User: The target is UDP-N-acetylglucosamine 2-epimerase from Coriobacteriaceae, possibly just one domain of it, and the binder is a nanobody.

Target sequence: MVDSIQDVCFAGDGRLRLLIVVGTRPEIIRLSEVIKKCRRHFDCLLAHTGQNYDYTLNGIFFRDLGLDDPDVYLDCAGDDLGSSIGNIIDRSYKLMAWVKPDALLVLGDTNSCLSAIPAKRLHIPIFHMEAGNRCR

Starting nanobody: DVQLVESGGGVVQPGGSLRLSCVASGYPFSLLIFGWYRQAPGKEREKVAHIDRSGEAFYADSAKGRFTISRDESKNTVYLQMNSLRPEDTAAYYCRAFLKEYREKYWGQGTLVTVSS

Predicted starting complex, target first:
Amino acid sequence: MVDSIQDVCFAGDGRLRLLIVVGTRPEIIRLSEVIKKCRRHFDCLLAHTGQNYDYTLNGIFFRDLGLDDPDVYLDCAGDDLGSSIGNIIDRSYKLMAWVKPDALLVLGDTNSCLSAIPAKRLHIPIFHMEAGNRCR
Amino acid sequence: DVQLVESGGGVVQPGGSLRLSCVASGYPFSLLIFGWYRQAPGKEREKVAHIDRSGEAFYADSAKGRFTISRDESKNTVYLQMNSLRPEDTAAYYCRAFLKEYREKYWGQGTLVTVSS
Repeated sequence: MVDSIQDVCFAGDGRLRLLIVVGTRPEIIRLSEVIKKCRRHFDCLLAHTGQNYDYTLNGIFFRDLGLDDPDVYLDCAGDDLGSSIGNIIDRSYKLMAWVKPDALLVLGDTNSCLSAIPAKRLHIPIFHMEAGNRCR
Repeated sequence: DVQLVESGGGVVQPGGSLRLSCVASGYPFSLLIFGWYRQAPGKEREKVAHIDRSGEAFYADSAKGRFTISRDESKNTVYLQMNSLRPEDTAAYYCRAFLKEYREKYWGQGTLVTVSS
């Protein structure tokens, strides 16, 4: 049972340490093949923000897409949108400060990409995947 | 099946030092991630430090600057060097091995550290 951010770590096997953050079914669908490829080639952690209370159904959803379960759930759902946004920023900061990834991967224009805010402050390179918005 | 045997606990005065050892067997040592955790009476278990397969060490804020985790591949042993000990470091200390590919955790029986005032 992995119940806290401090129980999560990279293997440290010499491959690039990649943190992937997702929080919604559309993100997981769009990233599913990328996640599979990343887990094969990098030292990966997959974090699920848990930004809605129904994220337990996402476990079945992960299996149906052929994905391993997330390595950690951040439990970011709050009483309203503002508190949920704050939880994503706070808990993704704490996760990244603890596990120290070499890079963060997020899908653009999603709440999960709010994790880019603490990543910037921690000097962690960010890969934004396109979500129908242009990248410069 | 991974087996972990801790040693090195004892009673020490504040400001003193102790070195904990954890001997691992039953799985290739180089493939395991190790951690030291502690649990004081009436408190939740907390991570003190962990060391990954490359030997990179990670520390909780309570341990930074005072404790050092290390691994010796030739002896299949993980160490926790504890310096500048304080009464609040009094706890049972547990070695943990983590096999990340299978998300399996293995625990030692623990070793008691008492820092007497």

Where is the site?

Advisor: It centres on the target's loop from Val8 to Asp13, with Gln6, Asp7, Arg17 and Trp98 among the surrounding residues. Numbering runs sequentially along each chain, not by an antibody scheme. All structures and binding effects here are model predictions, with nothing measured.

User: What does p.Arg53Asn + p.Lys100Thr do to the nanobody's affinity for the target?

Advisor: It sharply reduces predicted affinity. In the starting design, our first parent sequence, CDR2's Arg53 makes a backbone hydrogen bond with target Ala11, while CDR3's Lys100 lies against target Phe10 and Ala11 and bonds to the Cys44 backbone. With both shortened, no reliable placement emerges, and neither change can be singled out.

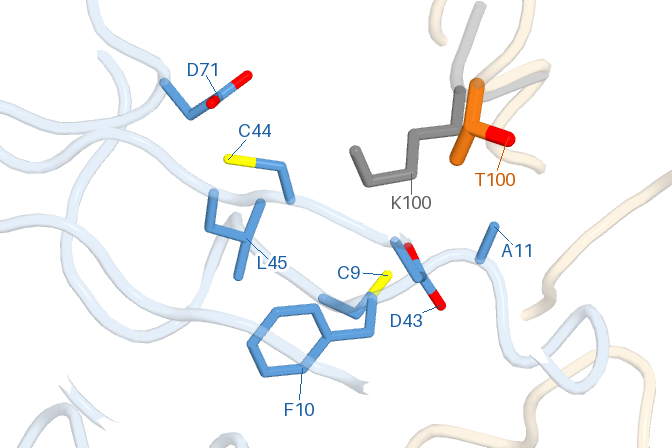
Close-up of p.Lys100Thr near target Phe10, Ala11 and Cys44, with the old side chain gray, the new one orange and target residues blue. Each close-up shows one of several predicted models, with close polar atoms joined by dashes; the text counts only contacts that most of the models share.

User: Would p.Tyr59His be worth keeping?

Advisor: No, predicted binding declines. Tyr59 in CDR2 only grazes target Trp98, and histidine makes no lasting contact. The neighbouring binder Phe58 also loses target Lys100, so the effect may be indirect.

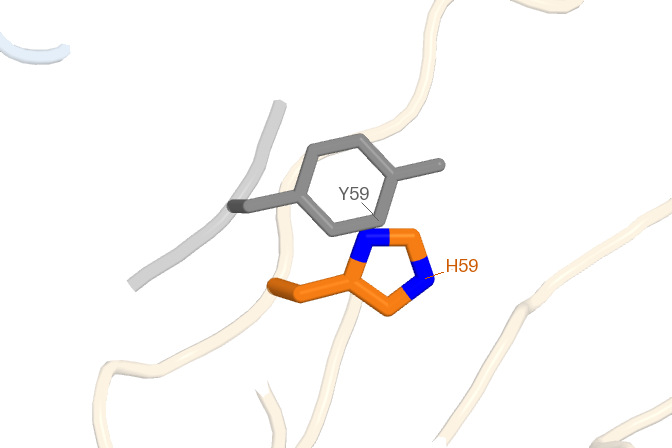
Close-up of p.Tyr59His, with no target residue near enough to draw.

User: Does p.Phe98His favour binding or disfavour it?

Advisor: It disfavours it in the model. Phe98 in CDR3 rests against target Cys9, and with histidine the complex cannot be placed with confidence. A more polar ring may suit that contact less well in this parent sequence.

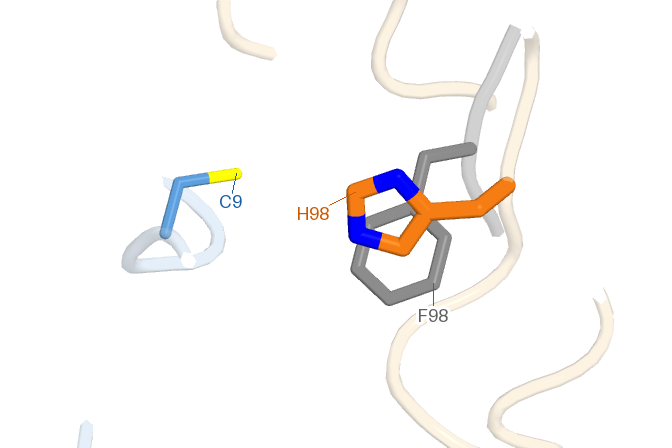
Close-up of p.Phe98His beside target Cys9.

User: What does p.Asp52Ser do to the binder's affinity?

Advisor: It lowers computed affinity greatly. Asp52 in CDR2 sits against target Gly12, whereas the serine design has no dependable docking. Serine may be too small to fill the space beside a glycine.

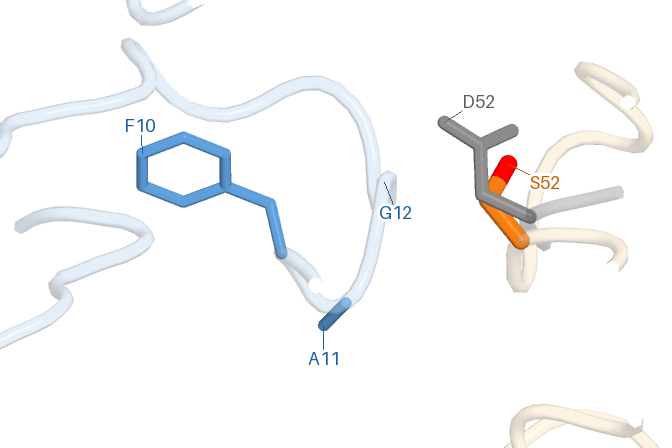
Close-up of p.Asp52Ser near target Phe10, Ala11 and Gly12.

User: How does p.Ser54Asp affect affinity?

Advisor: It reduces predicted affinity. Ser54 in CDR2 shares a backbone hydrogen bond with target Gly12, and aspartate leaves the binding arrangement uncertain. A negative charge near the loop's carbonyls and target Asp13 could be unwelcome.

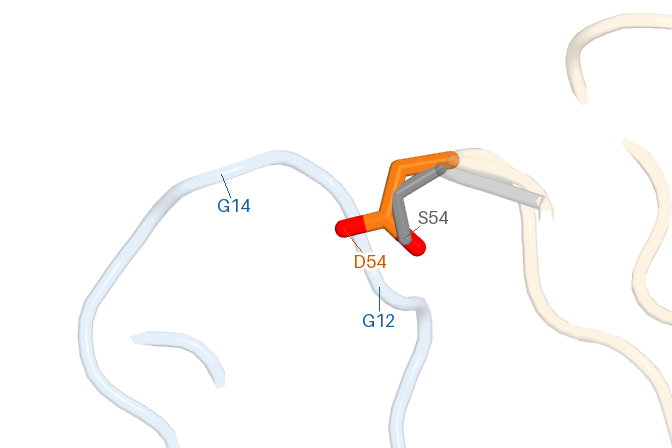
Close-up of p.Ser54Asp near target Gly12 and Gly14.

User: If p.Phe98Pro were adopted, would it help binding?

Advisor: No, modelled binding declines steeply, and no trustworthy pose remains. Proline removes the aromatic ring that meets target Cys9 and constrains the backbone, which may distort CDR3.

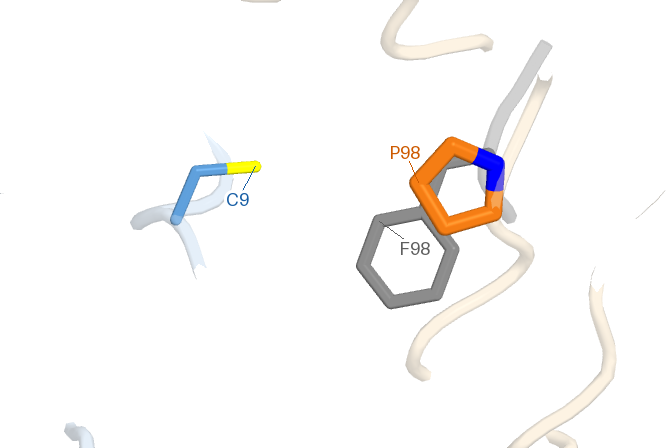
Close-up of p.Phe98Pro beside target Cys9.

User: Does p.Ile33Val favour binding or disfavour it?

Advisor: It strongly favours predicted binding, and this design becomes the parent sequence. Valine in CDR1 touches target Cys9 and Ala11, just as isoleucine does. Binder Lys100 trades its Phe10 contact and Cys44 backbone bond for a bond to the target's Cys9 backbone, binder Lys105 bonds to the Asp7 backbone, and binder His50 leaves target Trp98. Shedding a methyl group may let the loop seat more comfortably.

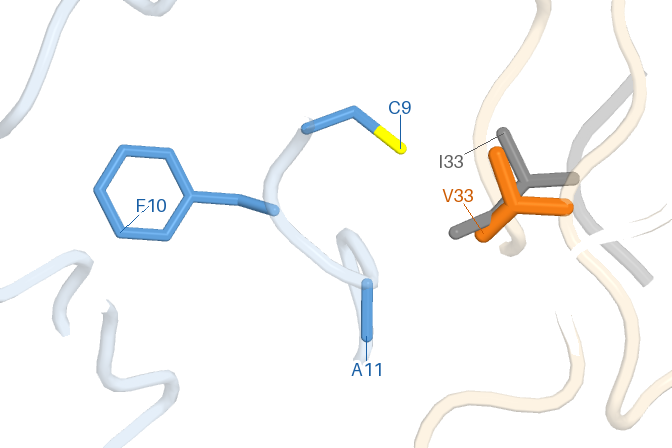
Close-up of p.Ile33Val against target Cys9, Phe10 and Ala11.

User: With Val33 in place, what does p.Phe98His do to affinity?

Advisor: It lowers expected affinity considerably. Histidine only brushes target Cys9, where phenylalanine sits firmly. Binder Lys105 loses its salt bridge and backbone bond to target Asp7, and framework Tyr37 its bond to the target's Gln6 backbone. Binder His50 and Lys100 regain target Trp98 and Phe10, apparently without compensating.

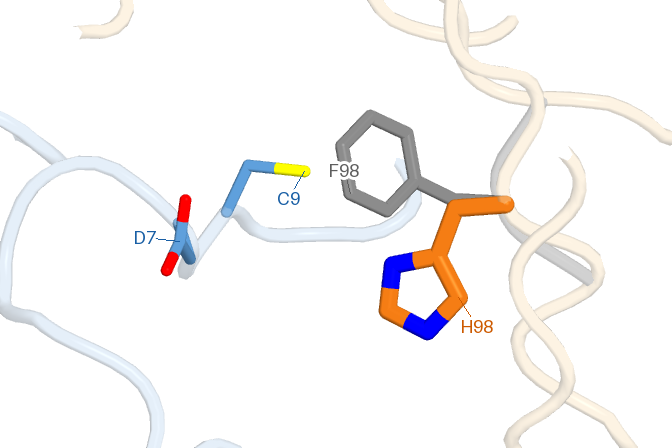
Close-up of p.Phe98His near target Asp7 and Cys9.

User: What happens to affinity with p.Leu32Phe?

Advisor: It falls in the prediction. Neither residue at this CDR1 position holds a target contact, so the ring probably acts indirectly. Binder Lys100 moves from the target's Cys9 backbone to Phe10, Asp43 and Cys44, while binder Arg96 loses its salt bridge to target Asp7 and Tyr37 its bond to target Gln6.

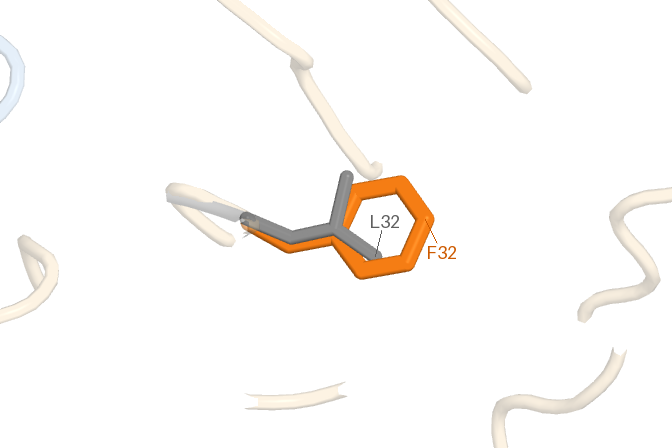
Close-up of p.Leu32Phe, with no target residue within drawing range.

User: Is p.Glu101Asp worth keeping?

Advisor: No, computed binding declines. Neither acid at this CDR3 position engages the target steadily. Binder Lys105 loses its salt bridge to target Asp7, though the contacts do not reveal why.

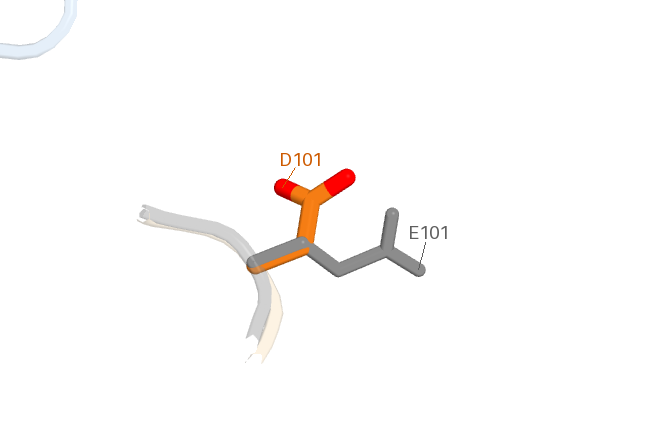
Close-up of p.Glu101Asp, with no target residue close enough to show.

User: Does p.Asp52Leu + p.Tyr59His favour binding or disfavour it?

Advisor: The pair favours predicted binding, and both enter the parent sequence. Leu52 keeps the contact with target Gly12, and His59, like tyrosine, skims target Trp98. Binder His50 regains that tryptophan, although Val33 loses target Cys9, and Tyr37 and Lys105 lose their bonds to the target backbone. Leucine plausibly suits this largely nonpolar stretch, and His59 alone fares worse in the starting design, but neither change is isolated in this background.

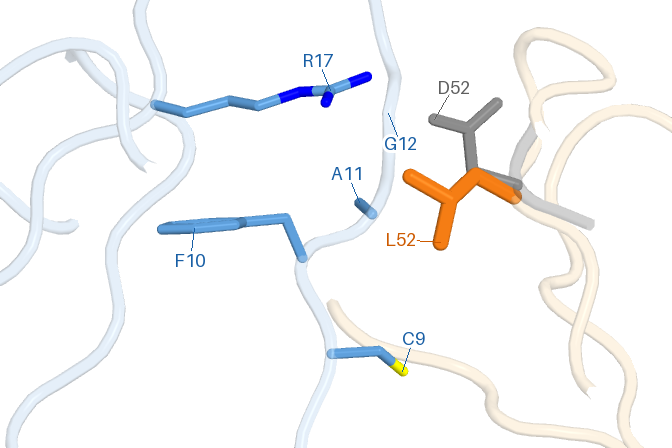
Close-up of p.Asp52Leu near target Cys9, Ala11, Gly12 and Arg17.

User: What does p.Glu56Asp + p.Lys100Tyr do to the binder's affinity?

Advisor: It lowers modelled affinity substantially. Asp56 in CDR2 preserves glutamate's salt bridge to target Arg17. Tyr100 still touches target Ala11 but bonds to the backbone of Cys44 instead of Cys9, and binder Leu52 gains target Cys9. Losing the flexible lysine may matter, but so may shortening the acid.

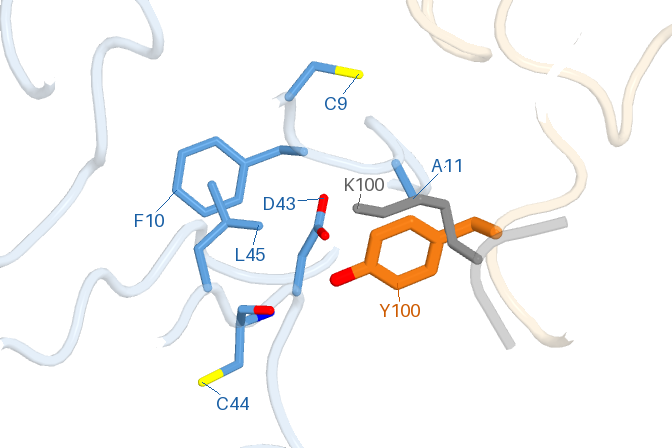
Close-up of p.Lys100Tyr near target Cys9, Ala11 and Cys44.

User: How does p.Ser54Thr + p.Arg103Thr affect affinity?

Advisor: It reduces predicted affinity markedly. Thr54 keeps the backbone bond to target Gly12 and adds contact with Gly12 and Asp13. Arg103 in CDR3 lies against target Asp68, bonds to the Asp69 backbone and forms a salt bridge with Asp71; threonine loses all of this. Binder Tyr37 also swaps its bond to target Asp7 for one to Gln6. Leaving the acidic patch is the likelier cause, though the changes are not separated.

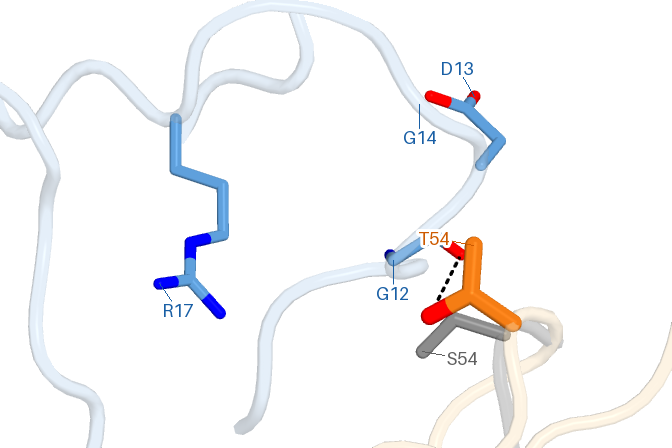
Close-up of p.Ser54Thr near target Gly12, Asp13 and Arg17.

User: Would p.Arg103Lys be worth adopting?

Advisor: No, expected binding declines. Lysine keeps the links to target Asp69 and Asp71 and, like arginine, sits near the positive target Arg39, but it loses Asp68. Binder Tyr37 and Lys105 also let go of target Asp7 and Asp3, respectively. Arginine's broad guanidinium group seems to offer more here than charge alone.

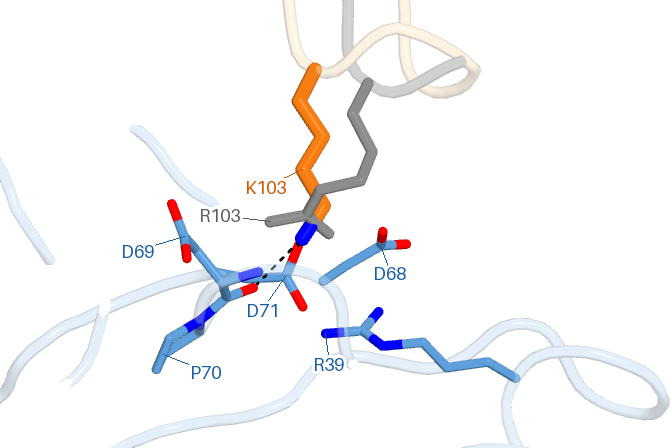
Close-up of p.Arg103Lys among target Arg39, Asp68, Asp69 and Asp71.

User: Does p.Glu56Asp + p.Phe98Pro favour binding or disfavour it?

Advisor: It heavily disfavours predicted binding. Asp56 again holds target Arg17. Phe98 now only brushes target Asp7, and proline has no lasting contact. Binder Leu52 gains target Cys9 and Phe10, but Lys100 leaves target Cys9 and Ala11 for Cys44, and Arg103 loses target Asp68. That suggests proline reshapes CDR3, although Asp56 may contribute.

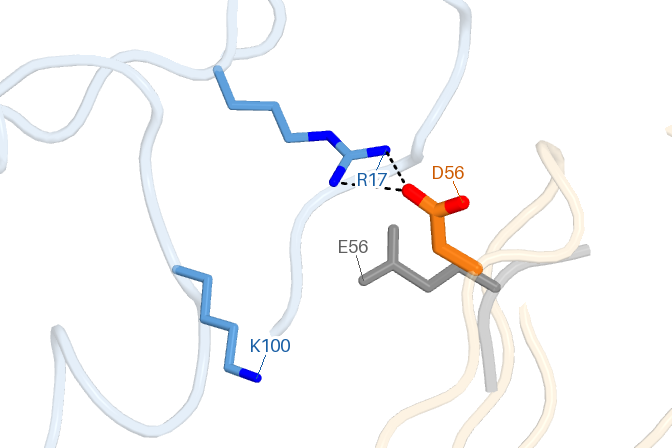
Close-up of p.Glu56Asp near target Arg17 and Lys100.

User: What does p.Val33Ala do to affinity?

Advisor: It lowers computed affinity a great deal. Valine rests on target Ala11, while alanine just grazes Cys9 and Phe10. Binder Tyr37 shifts from target Asp7 to Gln6, and Lys100 from target Cys9 to Cys44. This spot appears size-sensitive, with isoleucine too bulky and alanine too small.

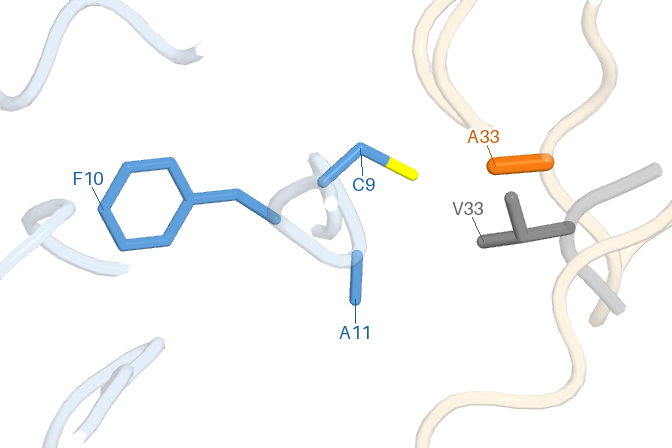
Close-up of p.Val33Ala beside target Cys9, Phe10 and Ala11.

User: And what is the effect of p.Glu56Tyr on affinity?

Advisor: It is predicted to reduce it sharply. Glu56 pairs with target Arg17, and the tyrosine design finds no convincing placement. A bulky neutral ring cannot make that salt bridge, which probably explains the loss.

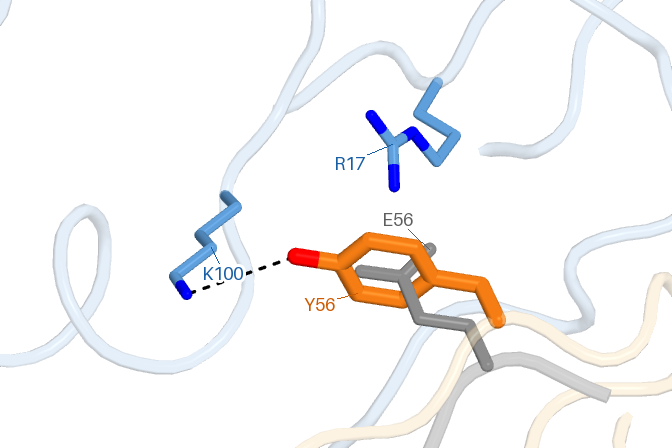
Close-up of p.Glu56Tyr near target Arg17 and Lys100.

User: With Val33, Leu52 and His59 present, would p.Phe98His be worth keeping?

Advisor: Yes, predicted binding improves, and it joins the parent sequence. Phe98 hardly reaches target Asp7 here, and histidine makes no steady contact. Binder Leu52 gains target Cys9 and Ala11, and Lys100 gains target Phe10, while Lys105 loses its salt bridge to target Asp3. Histidine fares worse where Phe98 rests on target Cys9; with that contact already gone, the smaller ring may let other residues settle.

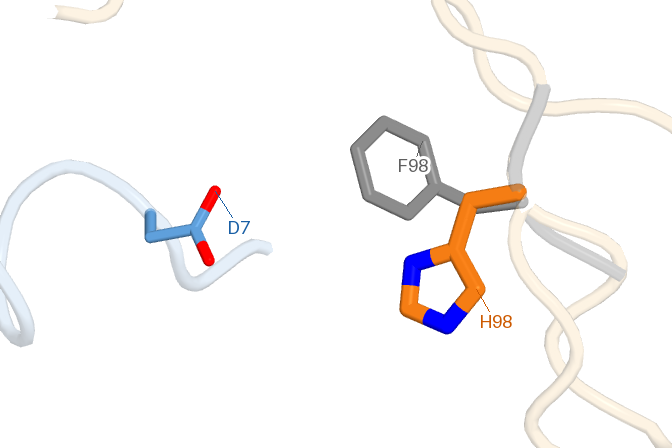
Close-up of p.Phe98His near target Asp7.

User: Which design is best overall?

Advisor: The one carrying p.Ile33Val + p.Asp52Leu + p.Tyr59His + p.Phe98His. Its predicted binding is far better than the starting design's, and its interface is modelled with confidence.

Final sequence: DVQLVESGGGVVQPGGSLRLSCVASGYPFSLLVFGWYRQAPGKEREKVAHILRSGEAFHADSAKGRFTISRDESKNTVYLQMNSLRPEDTAAYYCRAHLKEYREKYWGQGTLVTVSS

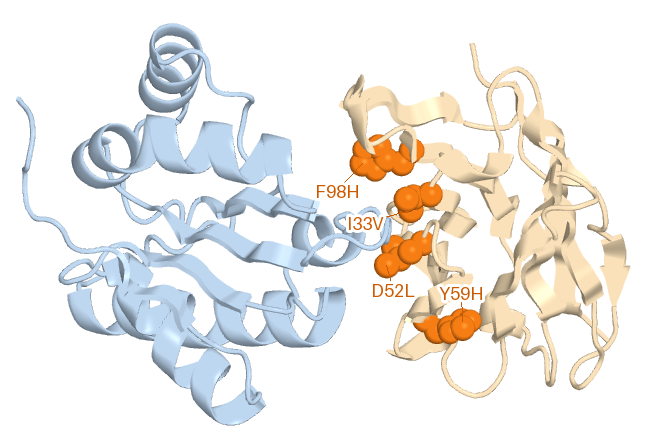
The whole final complex, with the target pale blue, the binder pale orange and side chains that differ from the start as orange spheres.

User: What does this target want from a binder?

Advisor: The predictions favor a close nonpolar fit along the target's Cys9 to Gly12 stretch, with valine at binder position 33 and leucine at 52, the latter seen only alongside His59. Binder Arg53 and Ser54 hold that loop through backbone bonds, Arg53 also pairs with target Asp13, and binder Lys100 bonds to the Cys9 backbone while lying against Phe10 and Ala11.

Around this core, they favor complementary charges: glutamate at binder 56 for target Arg17, arginine at 103 for the patch around target Asp71, and Arg96 and Lys105 for target Asp7. Framework Tyr37 and Lys47 hydrogen-bond to target Asp7 and Gln6, while binder His50 and Phe58 cover target Trp98.

In the binder, the predictions argue against alanine at 33, serine at 52, aspartate at 54, tyrosine at 56, proline at 98 and replacing Arg103. Phe32 and Asp101 also fare worse despite having no steady target contact. Position 98 depends on its surroundings: phenylalanine is favored while it rests on target Cys9, and histidine only once Leu52 and His59 are present.